Target, an HTH arsR-type domain-containing protein: MQKLFKALASEPRRRILSYLAAEPLTVGEIADNFEMTLPSISRHLALLKEAGLVREQKRGQYVLYSLAKERLADQLYEFLAPFCPDAQRITDERGRKGGRSKARALN

Starting minibinder, 86 residues: GGSPAEEALKALEDLGEETLFDIFEVLFGIAEDVFEEHGLHRELRRFRRRFRRALRAKNPRELIEVMHEVSIVVRRALREEERRRR

Predicted starting complex, target first:
Amino acid sequence: MQKLFKALASEPRRRILSYLAAEPLTVGEIADNFEMTLPSISRHLALLKEAGLVREQKRGQYVLYSLAKERLADQLYEFLAPFCPDAQRITDERGRKGGRSKARALN
Amino acid sequence: GGSPAEEALKALEDLGEETLFDIFEVLFGIAEDVFEEHGLHRELRRFRRRFRRALRAKNPRELIEVMHEVSIVVRRALREEERRRR
């Protein structure tokens, strides 16, 4: 199972990511949005960090968490690529023949 | 065993469709922020329409295609931003 989808199988972790999408937050700030204990929020953040989806930055006595958007996008891309038959590792033979599309140009 | 696509499909099946759709909704929401931050408003409108249509139809294959294309655009935007910061 891919790190991204395993980490996000948990509803609390999905909610934490949604809050971090808006801005970096401390554990306390995240916990203010939940009916969960600080240790429980910390455990979810540790799992998200292990999956590479969040970053820590020390600010004095506090740790600021932020979303690692580029890693998230990379993991999503890598996981979904095998499901796209036209783009599966290879490449040139898509559902559209002859013409190139903007999706190819985005490489 | 099986191909990487078959293994990935099995992993998604083990999650269940409801969980998979919830994950995609969160991921698309994050992508929307990236599109807005990078001025990709036309692309966002186009992807949002496809994403919403696929969700209403409960069509996981179309959701996967949309999200894969979204990841390509997002990756390019974020890599371009990082290059400018150097």
């Amino acid at each position: 199972m891919q790190k991204l989808f395993k980490a996000l199988a948990s509803e609390p972790r999905r909610r934490i990511l949604s809050y971090l999408a808006a801005e970096p937050l401390t554990v306390g700030e995240i916990a203010d949005n939940f009916e969960m204990t600080l240790p429980s929020i910390s455990r979810h953040l540790a799992l998200l960090k292990e999956a590479g989806l969040v970053r820590e930055q020390k600010r004095g006595q506090y740790v600021l968490y932020s979303l690692a958007k580029e890693r998230l996008a990379d993991q999503l891309y890598e996981f979904l690529a095998p499901f796209c038959p036209d783009a599966q590792r290879i490449t040139d033979e898509r559902g559209r023949k002859g013409g190139r599309s903007k999706a190819r140009a985005l490489n | 065993g099986g191909s990487p696509a078959e293994e990935a499909l099995k992993a998604l099946e083990d999650l269940g469709e409801e969980t998979l759709f919830d994950i995609f909704e969160v991921l698309f929401g994050i992508a929307e922020d990236v599109f807005e931050e990078h001025g990709l408003h036309r692309e966002l409108r186009r992807f949002r329409r496809r994403f919403r249509r696929a969700l209403r139809a409960k069509n996981p294959r179309e959701l996967i295609e949309v999200m894969h294309e979204v990841s390509i655009v997002v990756r390019r935007a974020l890599r371009e931003e990082e290059r400018r910061r150097r």

The site is a largely helical, hydrophobic surface formed by target F5, L8, L76, Y77, F79, L80 and F83, bordered by the charged R14, K69, E70 and D74. The binder covers it with helices 1, 2 and 4. Its D22 and E37 form salt bridges with target R14 and K69, respectively, while its R75 and R79 pair with target D74. All structures and binding effects here are computed rather than measured, so they may be mistaken.

## Variant 1: positions 11 and 33

With A11→F and D33→R, the modelled interaction gets stronger than in the starting design. In binder helix 1, alanine touched only target M1, whereas phenylalanine lies against Q2, F5 and K6. In helix 2, aspartate grazed target A21, and the longer arginine rests on A21 and A22. Both plausibly bury more surface, though their effects cannot be separated. This becomes the current lead.

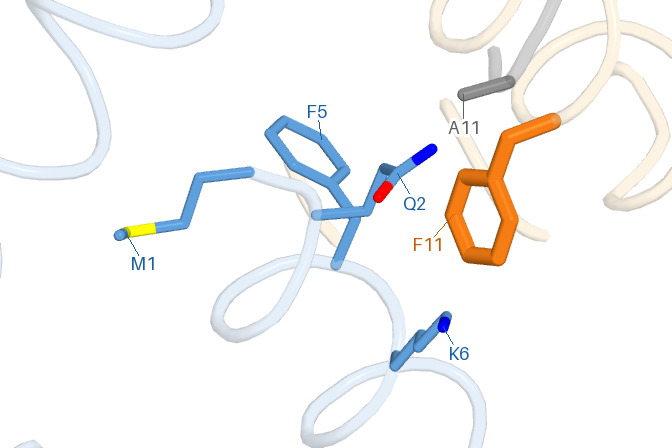
A11→F beside target M1, Q2, F5 and K6, with the old side chain gray, the new one orange and target residues blue. In every panel, a dashed line is a polar contact in that particular model; the text goes by what most predictions agree on, which may be fewer bonds.

## Variant 2: positions 65 and 68

The pair E65→H and H68→Y is predicted to be neutral. Both lie in binder helix 4 and keep their partners: target C84 for position 65, and target Y77, L80, A81 and C84 for position 68. The larger ring seems to fit without adding anything, and the lead stays.

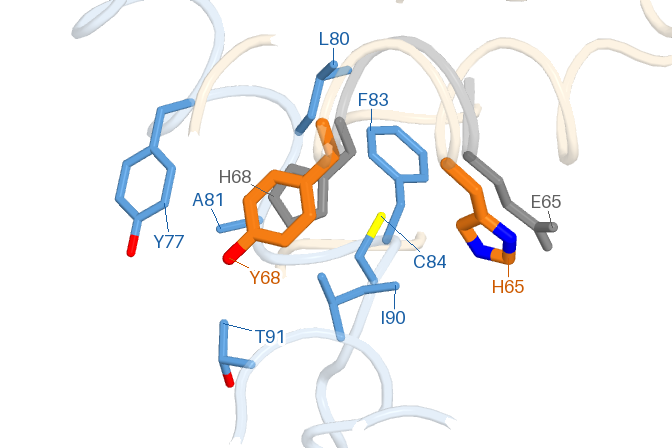
H68→Y and E65→H near target Y77, L80, A81 and C84.

## Variant 3: positions 11 and 68

Combining F11→L with H68→Y leaves computed binding about level. Leucine keeps target Q2 but exchanges F5 and K6 for F79, while the tyrosine now also reaches target Q88. Another sizeable hydrophobic residue can apparently serve at binder position 11. Neither mutation is kept.

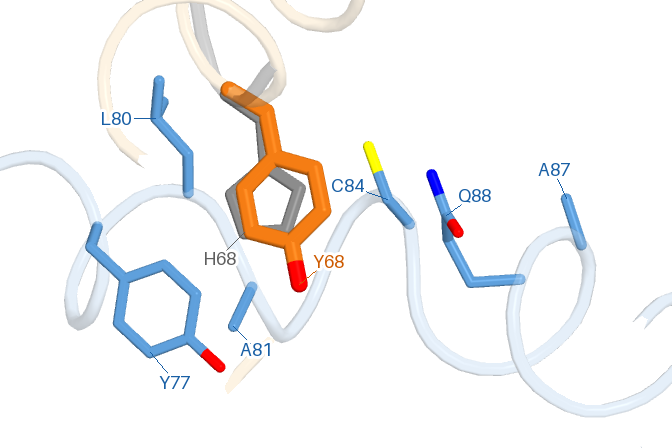
H68→Y among target Y77, L80, A81, C84 and Q88.

## Variant 4: positions 7, 64 and 78

E7→R, I64→V and L78→R together are predicted to be deleterious. Binder position 7 has no stable target contact either way, and V64 still meets target L80 and F83. Leucine 78 lay along target K69 and E70; arginine forms a salt bridge with E70 but leaves K69. An exposed ion pair may repay lost packing poorly, although nothing isolates that effect.

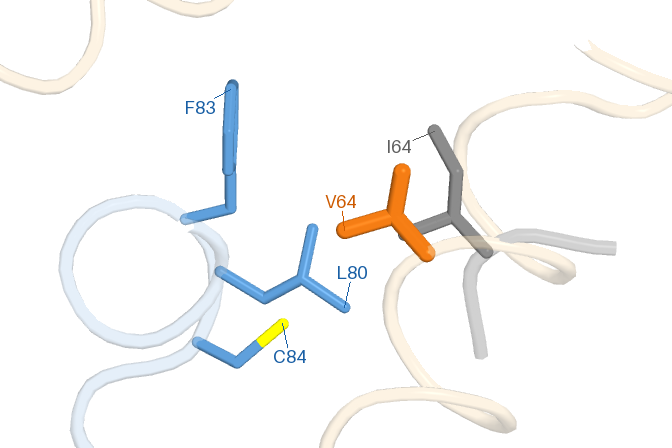
I64→V next to target L80, F83 and C84.

## Variant 5: positions 5 and 34

After A5→L and V34→P, computed binding goes down sharply. Neither original residue did more than brush the target. Proline, however, removes a backbone hydrogen bond donor within binder helix 2 and may distort the scaffold. Elsewhere, helix 1 loses contacts with target K6, F79 and F83, and binder E82 comes close to the like-charged target E70.

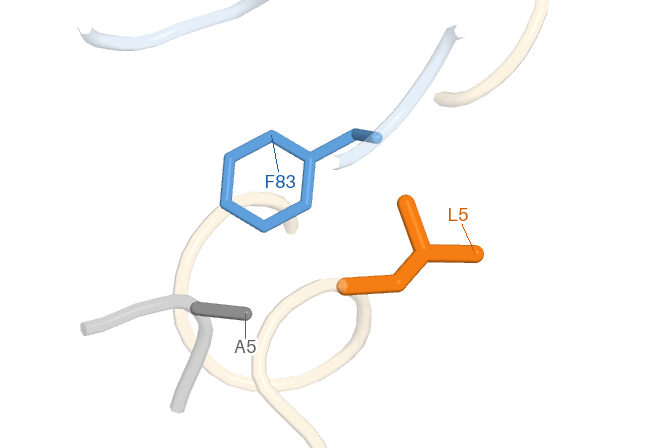
A5→L near target F83, with the old binder superimposed on the new pose.

## Variant 6: positions 27 and 64

L27→F with I64→V makes the modelled interaction weaker. Binder L27 already sat against target L4, L8 and L76, and the ring adds F5 and L72. Binder V64 keeps its partners, but L15 loses target A9. Perhaps extra bulk in the middle of the interface props neighboring parts apart.

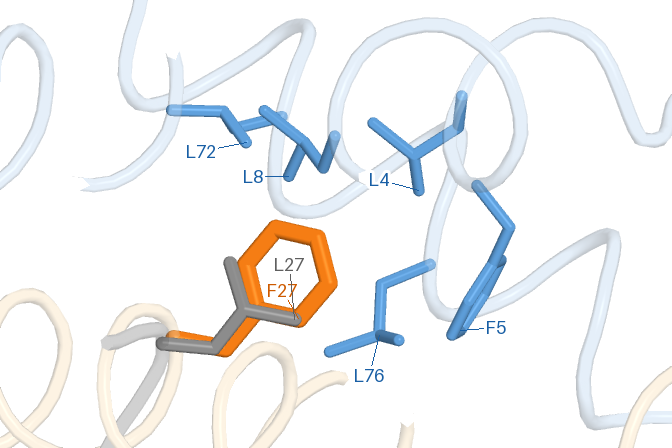
L27→F among target L4, F5, L8, L72 and L76.

## Variant 7: positions 12 and 75

The combination of L12→Y and R75→V is predicted to be damaging. Tyrosine gives up the leucine's hold on target F79 and F83. Valine reaches only target A73, whereas arginine also lay against Y77 and paired with D74. Either the hydrophobic or the electrostatic loss could account for the result.

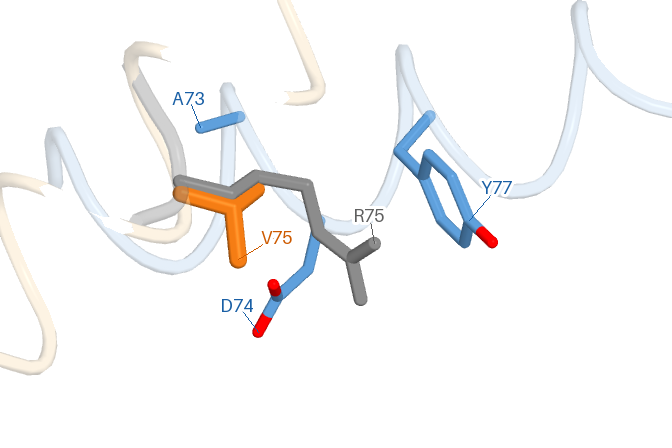
R75→V opposite target A73, D74 and Y77.

## Variant 8: positions 8, 14 and 65

With A8→L, D14→E and E65→H, computed binding goes up. Binder position 8 keeps target F83 while leaving F79, E14 just reaches target M1, and H65 stays on target C84. Binder F11 and L15 also gain target M1, although F11 releases target Q2 and K6, and binder L9 leaves target F83.

Since E65→H was part of a neutral pair earlier, a resettling of helix 1 is the likelier explanation. All three mutations pass into the current lead.

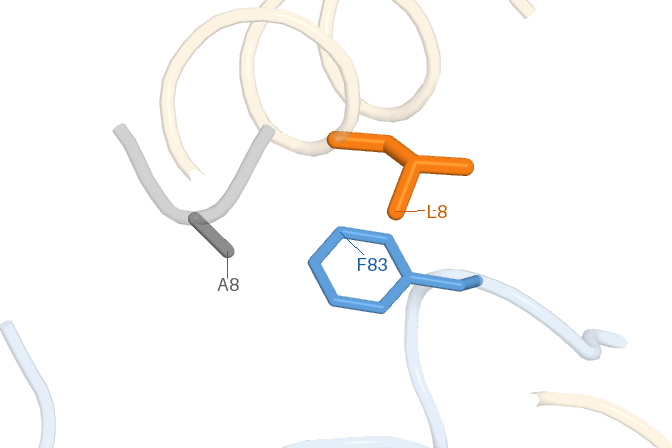
A8→L against target F83, with the old binder overlaid on the new pose.

## Variant 9: positions 20, 72 and 75

The modelled interaction gets much weaker with L20→M, I72→P and R75→L. Methionine loses target F5, and leucine at position 75 cannot maintain the salt bridge to target D74. Proline still touches target Y77 but probably strains binder helix 4. The whole pose shifts, and any of these changes could contribute.

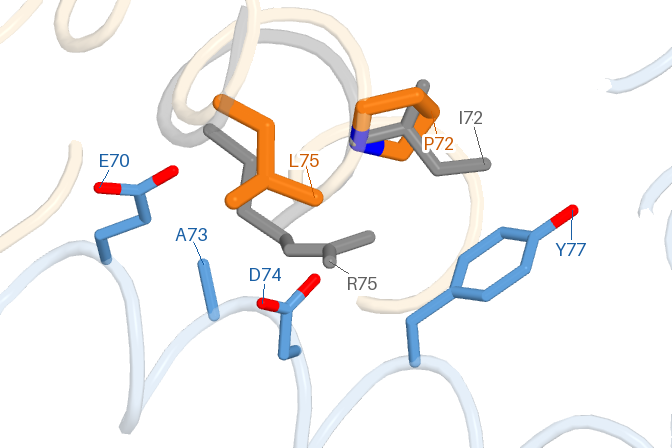
R75→L and I72→P by target E70, A73, D74 and Y77, with the old binder superimposed on the new pose.

## Variant 10: positions 43 and 68

E43→W plus H68→N is predicted to be tolerated, without improving on the current lead. Tryptophan brings binder helix 3 onto target T91, R94 and G95, while asparagine keeps target L80 and C84 but loses Y77 and A81. Target R94 gains a salt bridge with binder E69, yet also approaches the positive binder R50. These gains and losses may cancel, and the variant is set aside.

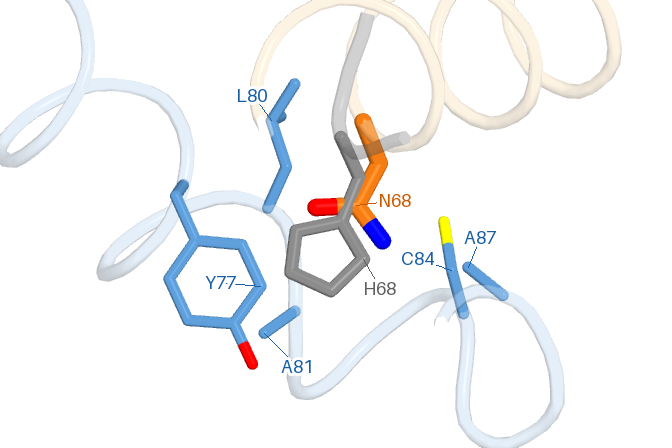
H68→N beside target Y77, L80, A81 and C84.

## Variant 11: positions 11, 22 and 26

Computed binding goes down with F11→A, D22→E and V26→F. Alanine gives up target M1, F5 and F79. Glutamate preserves the salt bridge to target R14 with less packing, and the new ring at position 26 adds target L8 to R14 and L17. Losing bulk at binder position 11 is a plausible cause, consistent with variants 1 and 3, though crowding at position 26 is also possible.

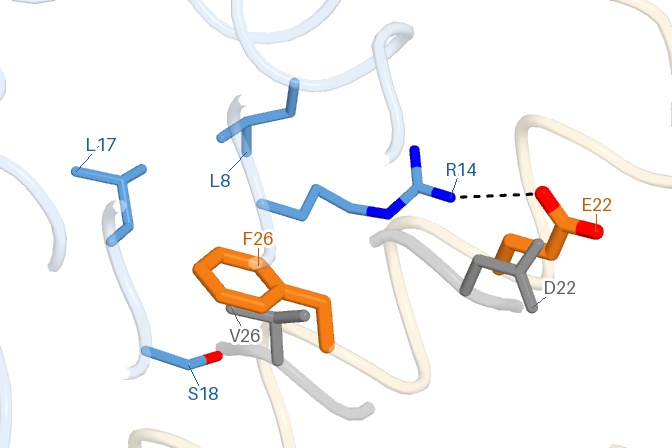
V26→F and D22→E with target L8, R14, L17 and S18.

## Variant 12: positions 64, 72 and 73

Together, I64→V, I72→V and V73→L are predicted to be neutral, so the lead stands. Binder V64 retains target L80 and F83, binder V72 retains target Y77, and position 73 stays off the interface. Slight trimming seems acceptable here, which suggests that the mutations accompanying I64→V caused the declines in variants 4 and 6.

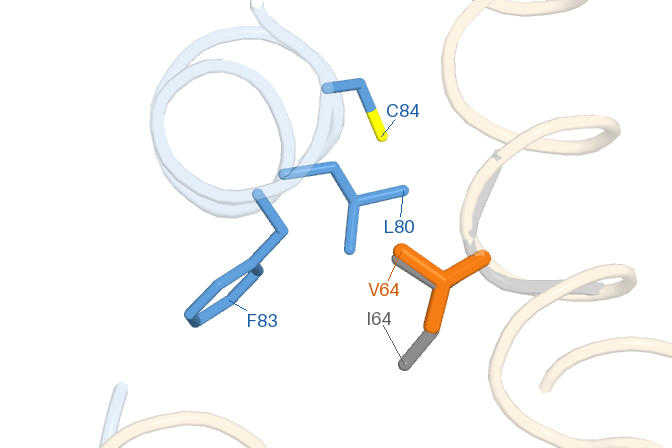
I64→V facing target L80, F83 and C84.

## Variant 13: positions 24, 45 and 49

F24→A, R45→K and R49→G leave the modelled interaction essentially unchanged. Positions 45 and 49, in binder helix 3, have no lasting target partners. Removing the ring at position 24 costs contacts with target F5 and L80, and binder L20 also leaves F5. The contacts do not explain why this carries no clear penalty. None is carried forward.

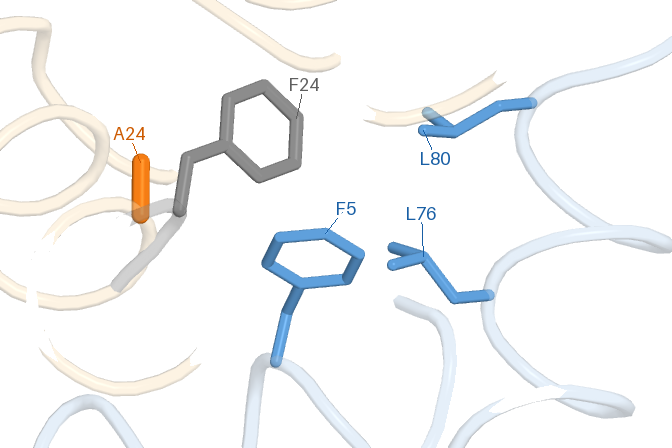
F24→A near target F5, L76 and L80.

## Variant 14: positions 23 and 78

Introducing I23→Y and L78→M is predicted to be deleterious. Methionine keeps target K69 and E70, while tyrosine extends beyond target F5 and L8 to A9 and R14. Meanwhile, binder T19 loses target A9, and binder F11 and L15 lose target M1. The ring may be making room for itself at its neighbors' expense.

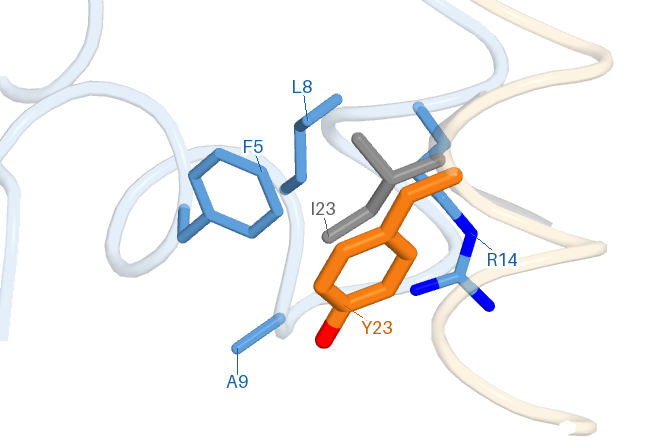
I23→Y against target F5, L8, A9 and R14.

## Variant 15: positions 20 and 72

L20→K and I72→L send computed binding steeply down. Leucine 72 keeps target Y77 and adds T91, but lysine leaves target F5, and binder helix 1 loses its contacts with target M1. Binder position 20 lost the same contact at little cost in variant 13, so introducing a charge into hydrophobic surroundings is the more likely problem.

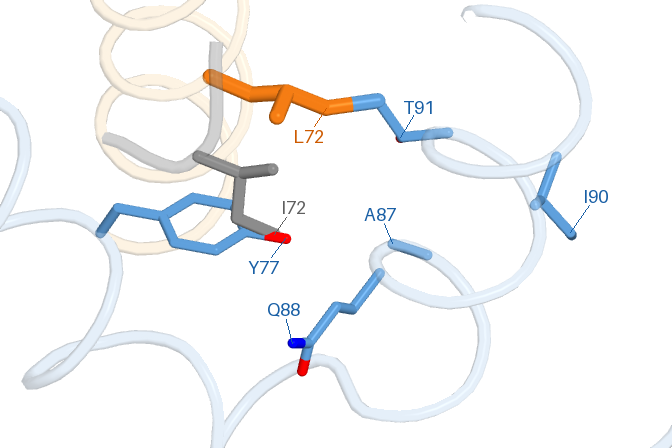
I72→L near target Y77, A87, Q88, I90 and T91.

## Variant 16: positions 23, 37 and 42

With I23→F, E37→Q and R42→T, the modelled interaction gets far weaker. Phenylalanine adds target L4, but binder L15, T19 and L20 lose target M1, A9 and F5, respectively, echoing the tyrosine at this position. Glutamine reduces the salt bridge with target K69 to a hydrogen bond, and binder position 42 remains unengaged. Crowding and lost charge pairing may compound each other.

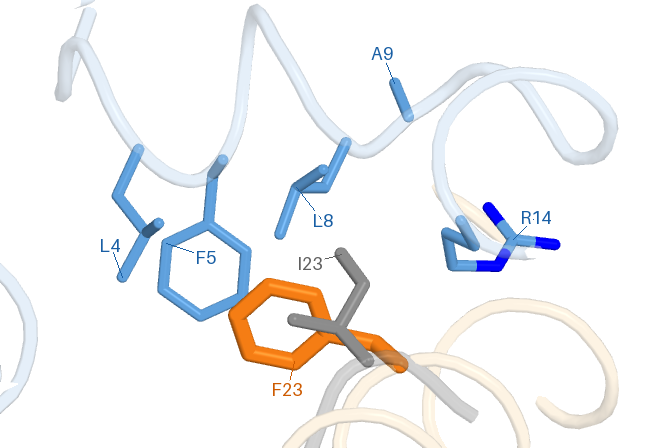
I23→F among target L4, F5, L8, A9 and R14.

## Variant 17: positions 22 and 69

D22→N with E69→L is predicted to be neutral and is not adopted. Asparagine still rests against target R14 without the salt bridge, and leucine only skims target A87. A salt bridge from binder R79 to target D74 appears and may compensate, or the charge at position 22 may simply matter little.

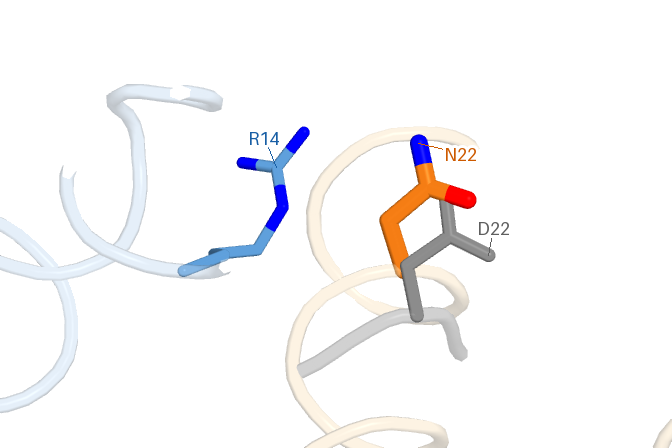
D22→N beside target R14.

## The resulting design

The best design is variant 8, whose predicted binding is far stronger than that of the start. It carries A8→L, A11→F, D14→E, D33→R and E65→H.

Final sequence: GGSPAEELLKFLEELGEETLFDIFEVLFGIAERVFEEHGLHRELRRFRRRFRRALRAKNPRELIHVMHEVSIVVRRALREEERRRR

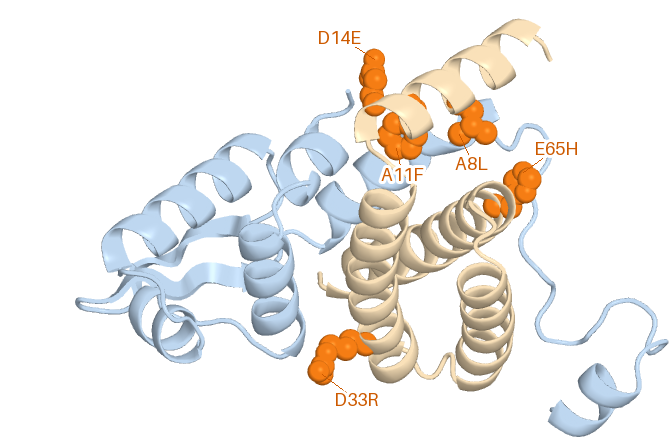
The final complex, with the target pale blue, the binder pale orange and side chains that differ from the start as orange spheres.

## What this target wants

The predictions favor a broad hydrophobic face on intact helices, with complementary charges at its edges. Because mutations always came in groups, preferences at single positions remain inferences.

In binder helix 1, they favor a substantial hydrophobic residue at position 11, phenylalanine or apparently leucine, flanked by L8, L12 and L15 toward target M1, F5, F79 and F83. In helix 2, medium-sized aliphatic residues at positions 20, 23 and 27 suit target F5, L8, L72 and L76, while the long binder R33 reaches target A21 and A22. In helix 4, isoleucine or valine at positions 64 and 72 covers target Y77, L80 and F83, and binder L78 lies along target K69 and E70.

Among charges, the predictions favor keeping binder R75 opposite target D74 and binder E37 opposite target K69. Binder positions 22, 24 and 68 appear more forgiving, despite their direct contacts. The changes to avoid, by these predictions, are proline within helices 2 and 4, a charge at position 20, and aromatic rings at positions 23 and 27, where extra local contacts accompany weaker computed binding.